A minibinder against a DUF6630 domain-containing protein from Providencia

Target sequence: MQGMKPETAELYNEIMPAITELAKLLNPNSQENIATDIASFEEELKELIDEDEEGFVDSVENEDLGFIMADLVVRSNMGNSFWIDWKDSESAIGFLKNALDIADIDIQLDFGVDNPQNSLRPDQIFVRANQQLQALSYYLLGLDSGNDAYHEILIPADIFEPFMSIMEQFNVMVDLNDEEVDYSEYE

Starting binder sequence: MKDFDDEDKEIIYKLANKFLSYYKKTGDLKYIIARAPYYKRPYGYEQGRKIFKTALEIVKEKLQ

The site was an acidic surface interspersed with hydrophobic side chains. The 64-residue binder laid its second helix across the target's Trp86, Leu143–Asp148 and Met173–Asp175. Its first helix reached target Glu63, Asp64 and Phe67, and its third met Glu185 and Tyr186. All structures were predicted and each effect was derived by comparing them, so nothing here was measured. Edits were always made in the binder, on the best design so far, called the parent sequence.

1. The first design combined K25L, Y31M and R41K. Lys25 had grazed target Gly146–Asp148, Tyr31 had lain against Trp86, Asn147 and Asp148, and Arg41 had touched Met164 and paired with Glu168. One would expect this variant to bind about as tightly as the parent sequence, which was retained. Met31 kept the packing without tyrosine's backbone hydrogen bonds, while Leu25 met target Asn147 and Lys41 met Leu176. The lost polar contacts were perhaps dispensable, or offset by new packing.

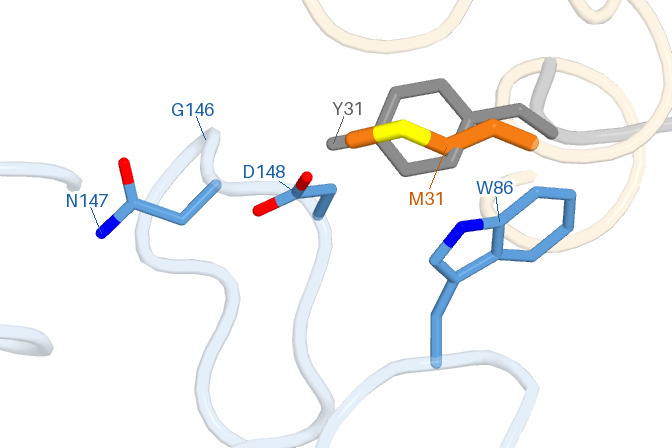
Y31M beside target Trp86, Asn147 and Asp148, with the old side chain gray, the new one orange and target residues blue. Here and below, any dashes link polar atoms that lie close in one sampled model; the text goes by what most predictions agree on, which may be fewer bonds.

2. Y31F, R41Q and R49K altered Tyr31 and Arg41 again, along with Arg49, which had paired with target Glu185. The predicted effect on binding was an improvement, and all three edits were carried forward. Phe31 packed on the same target residues as tyrosine, Gln41 made no lasting contact, and Lys49 kept the salt bridge while also packing on Glu185. The individual contributions could not be separated here.

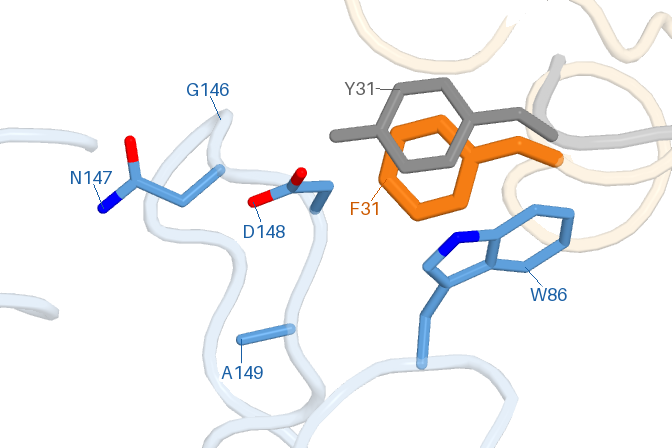
Y31F near target Trp86 and Gly146–Ala149.

3. F31Y and Y39I changed the rings resting on target Trp86 and Met173, respectively. Introducing them sharply decreased predicted affinity, and both were dropped. The model could not place the binder reliably, so no contacts were available to explain the loss.

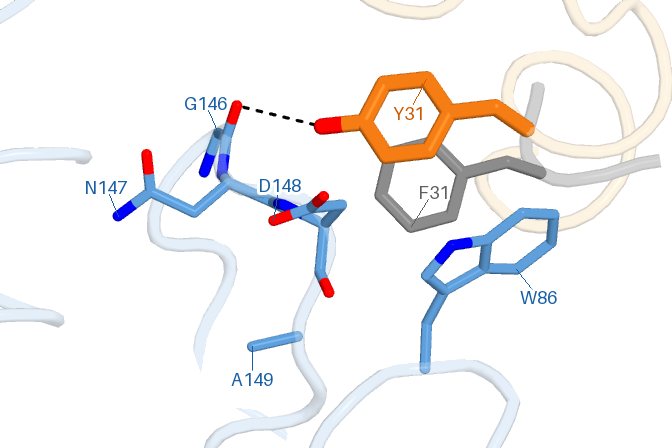
F31Y near target Trp86 and Gly146–Ala149.

4. Y22W enlarged a first-helix ring lying on target Gly146, while K53A shortened a third-helix lysine that paired with Glu185 and packed on Tyr186. One would expect weaker binding than from the parent sequence, which stood. Trp22 hydrogen-bonded to the target's Gly146 backbone, but Ala53 scarcely reached Tyr186. Losing the lysine's charge and reach was a plausible cause, though the bulkier ring may have contributed.

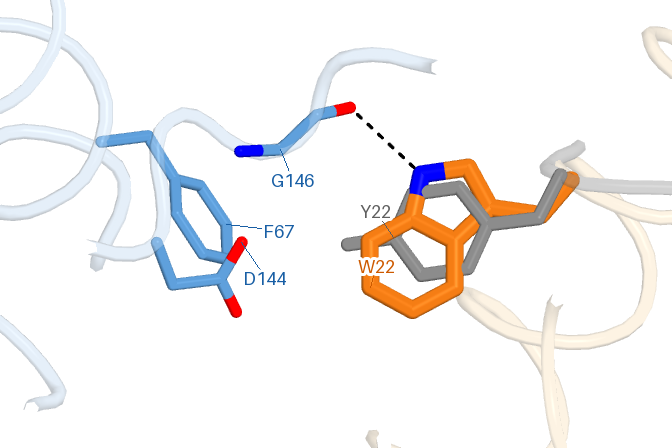
Y22W with target Phe67, Asp144 and Gly146.

5. Y38H replaced a second-helix ring lying between target Leu143–Asp144 and Met173–Asp175. The computed effect was neutral, and the edit was set aside. The smaller His38 touched only the latter stretch, while binder Tyr22 gained a hydrogen bond to target Asp144. Such shifts elsewhere may have compensated.

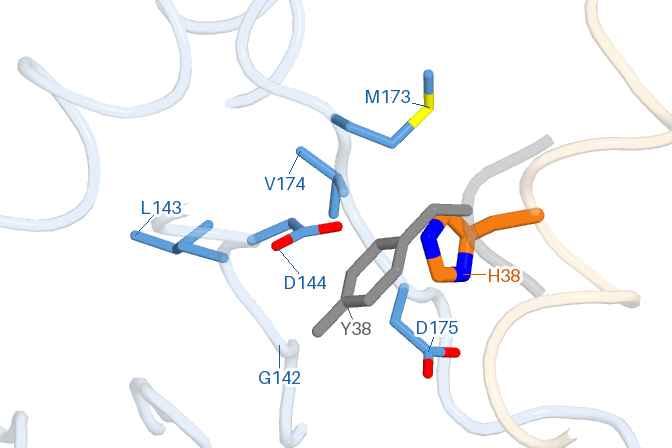
Y38H between target Gly142–Asp144 and Met173–Asp175.

6. Y38F removed the hydroxyl from that same ring, and I33Y replaced an isoleucine resting on target Tyr183 and Tyr186. Together they increased predicted affinity and entered the parent sequence. Phe38 kept tyrosine's contacts and added target Gly142, while Tyr33 extended to Glu187. Phenylalanine may have settled better between the two strands with no hydroxyl to accommodate, but this design isolated neither edit.

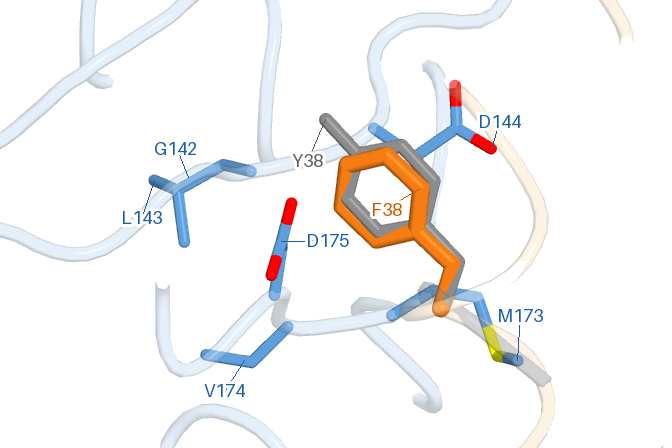
Y38F between target Gly142–Asp144 and Met173–Asp175.

7. K18R exchanged a first-helix lysine that now packed on target Phe67 and Gly146. One would expect this variant to bind more weakly, and the lysine stayed. Arg18 formed a salt bridge with target Asp64 but left Gly146, and binder Phe31 lost contact with target Tyr150. The ion pair apparently did not repay the lost packing.

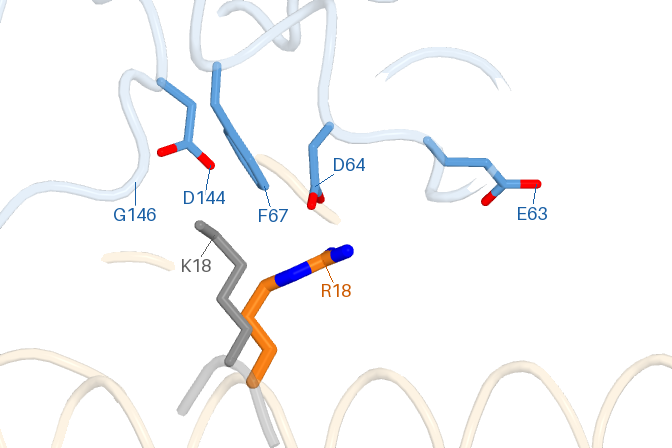
K18R with target Glu63, Asp64, Phe67 and Gly146.

8. K18R returned alongside K30A and Y33L. Lys30 had packed on and hydrogen-bonded to target Tyr183, and Tyr33 had spanned Tyr183, Tyr186 and Glu187. The predicted effect was a large reduction in binding, so none was kept. Arg18 again paired with target Asp64, Ala30 only brushed Arg121 and Tyr183, and Leu33 fell short of Glu187. The loss exceeded that from K18R alone, suggesting a further cost from one or both smaller side chains.

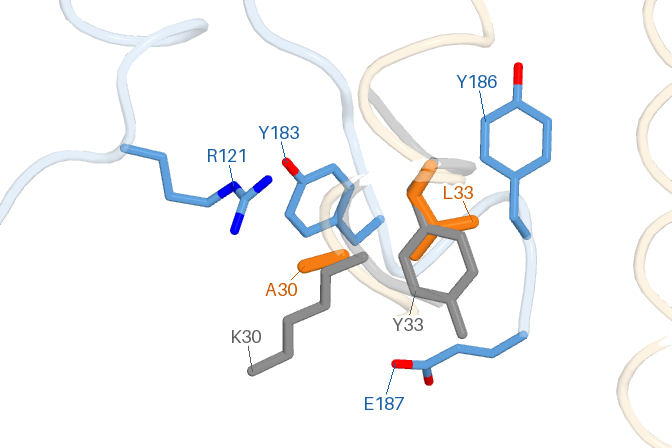
Y33L and K30A beside target Arg121, Tyr183, Tyr186 and Glu187.

9. Y22L removed a ring that hydrogen-bonded to target Asp144 and lay on Gly146 and Asn147. Introducing it raised predicted affinity, and it was carried forward. Leu22 packed on target Asn147 and Asp148, while binder Asp28 and Lys30 both gained contact with target Arg121. The smaller side chain may have let the binder reseat against this loop, outweighing several lost polar contacts.

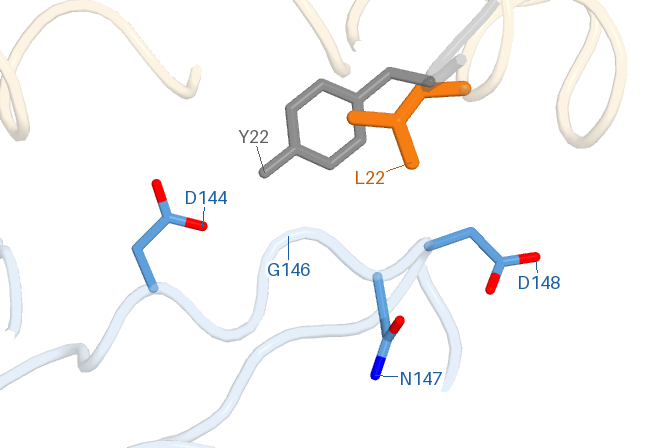
Y22L beside target Asp144 and Gly146–Asp148.

10. P42Y replaced a second-helix proline that touched target Met173. One would expect tighter binding from this variant, which became the parent sequence. Tyr42 kept that contact and both packed on and hydrogen-bonded to target Asn171. The longer side chain probably helped by extending the interface, although removing proline may also have eased the helix.

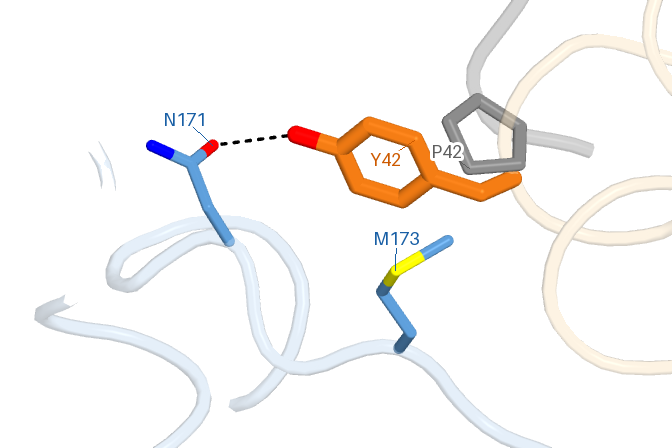
P42Y with target Asn171 and Met173.

11. F31Y was now tried alone, on a ring packed against target Trp86, Asp148, Ala149 and Tyr150. Its computed effect was a reduction in binding, and Phe31 remained. Tyr31 hydrogen-bonded to the target backbone at Asn147 and Ala149 but no longer packed on Ala149. Those bonds may not have covered the cost of stripping water from the hydroxyl, consistent with designs 2 and 3.

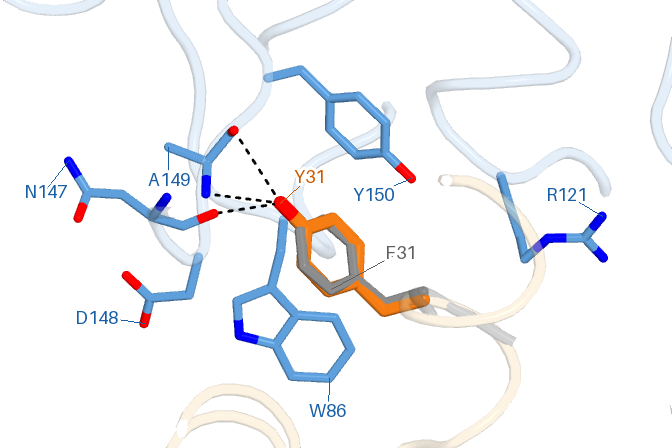
F31Y among target Trp86, Arg121 and Asn147–Tyr150.

12. A34V enlarged a second-helix alanine against target Asp123, and K49F removed a lysine paired with Glu185. Introducing the two greatly lowered predicted affinity, and both were discarded. Val34 additionally touched target Tyr150 and Tyr183, and Phe49 lay on Tyr186, but the binder's contacts with Arg121 disappeared. Crowding by the branched valine, loss of the Glu185 salt bridge, or both could have been responsible.

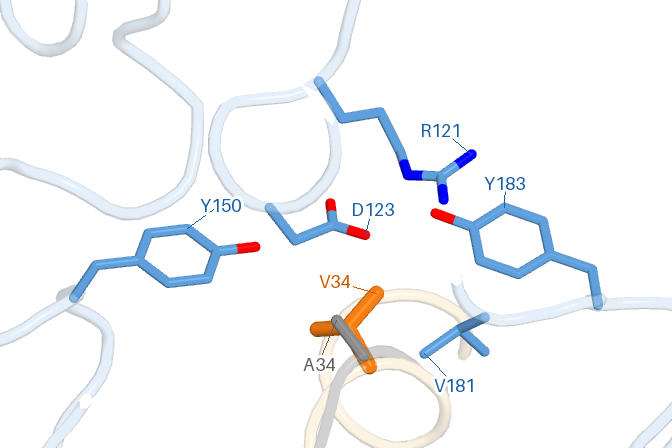
A34V among target Arg121, Asp123, Tyr150 and Tyr183.

13. K14R changed a first-helix lysine that hydrogen-bonded to the backbone of target Asn62. One would expect about the same binding, and the parent sequence was unchanged. Arg14 only skimmed target Asn62 and Glu63, suggesting that this peripheral hydrogen bond contributed little.

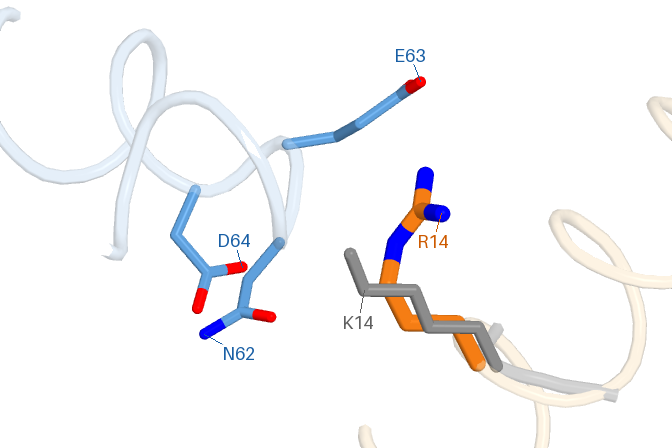
K14R near target Asn62, Glu63 and Asp64.

14. Y33I restored the original residue where tyrosine had covered target Tyr183, Tyr186 and Glu187. The predicted effect was neutral, so Tyr33 stayed. Ile33 held both target tyrosines and gave up Glu187. That extra reach therefore seemed unimportant, pointing to Y38F as the likelier source of the gain in design 6.

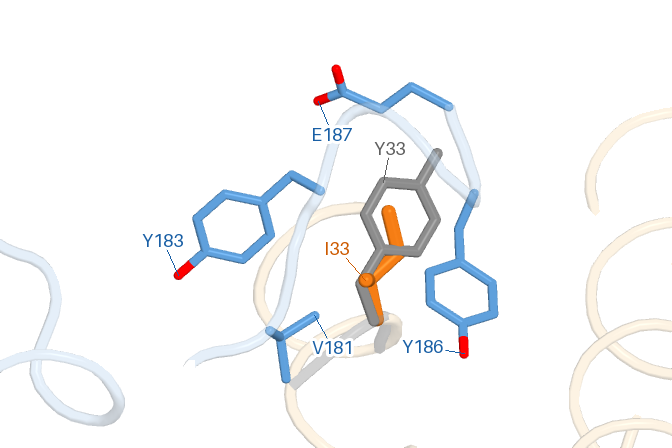
Y33I beside target Val181, Tyr183, Tyr186 and Glu187.

15. K30R, F38L and K53L were combined. Lys30 had packed on target Arg121 and Tyr183, Phe38 had bridged the two strands, and Lys53 had engaged Glu185 and Tyr186. The edits decreased predicted affinity and were not adopted. Arg30 lost target Arg121, Leu38 lost Gly142 and Leu143, and Leu53 lost Glu185. Any of these could have mattered, though the last echoed the removal of Lys53 in design 4.

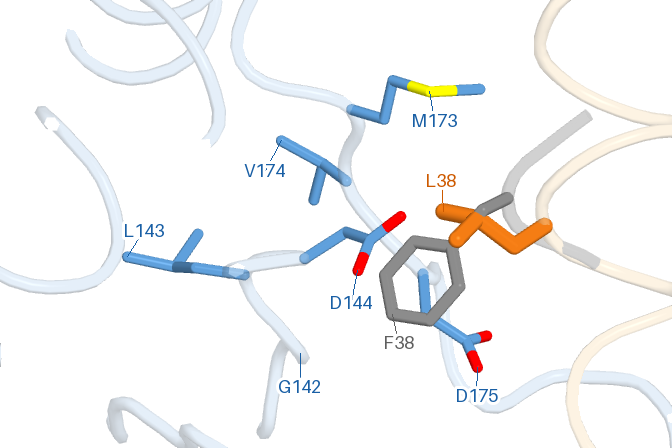
F38L between target Gly142–Asp144 and Met173–Asp175.

16. Q41E placed a negative charge on a second-helix residue now touching target Leu176. One would expect this variant to bind as tightly as the parent sequence, which was kept. Glu41 made the same contact, so the position seemed to tolerate the charge.

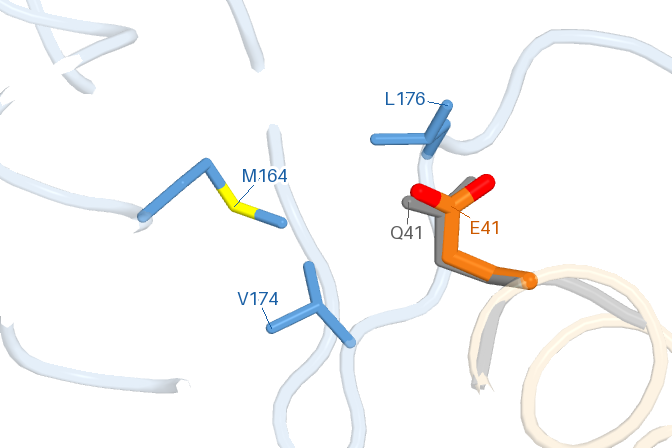
Q41E near target Met164, Val174 and Leu176.

The best design overall was design 10, carrying Y22L, Y31F, I33Y, Y38F, R41Q, P42Y and R49K. Its interface was modelled with confidence, and it was predicted to bind far better than the starting binder.

Final binder sequence: MKDFDDEDKEIIYKLANKFLSLYKKTGDLKFIYARAPFYKQYYGYEQGKKIFKTALEIVKEKLQ

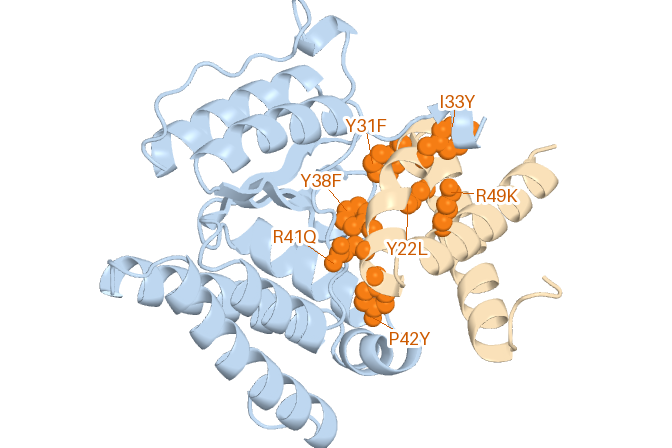
The final complex, with the target pale blue, the binder pale orange and side chains that differ from the start as orange spheres.

The predictions favored a binder whose second helix carried the interface on aromatic rings: phenylalanine at 31 against target Trp86 and Tyr150, phenylalanine at 38 between the Leu143 and Met173 strands, and tyrosine at 42 reaching Asn171. They preferred leucine to tyrosine at binder position 22, beside target Asn147 and Asp148. Isoleucine or tyrosine served at 33, and positions 14 and 41 tolerated conservative changes.

Less certainly, since the evidence came from combined edits, they favored keeping the binder's Lys49 and Lys53 opposite target Glu185, Lys30 by Tyr183, Tyr39 on Met173 and the small Ala34 against Asp123. The clearest things to avoid were tyrosine at 31 and arginine at 18, each of which added polar contacts, gave up some packing and weakened predicted binding.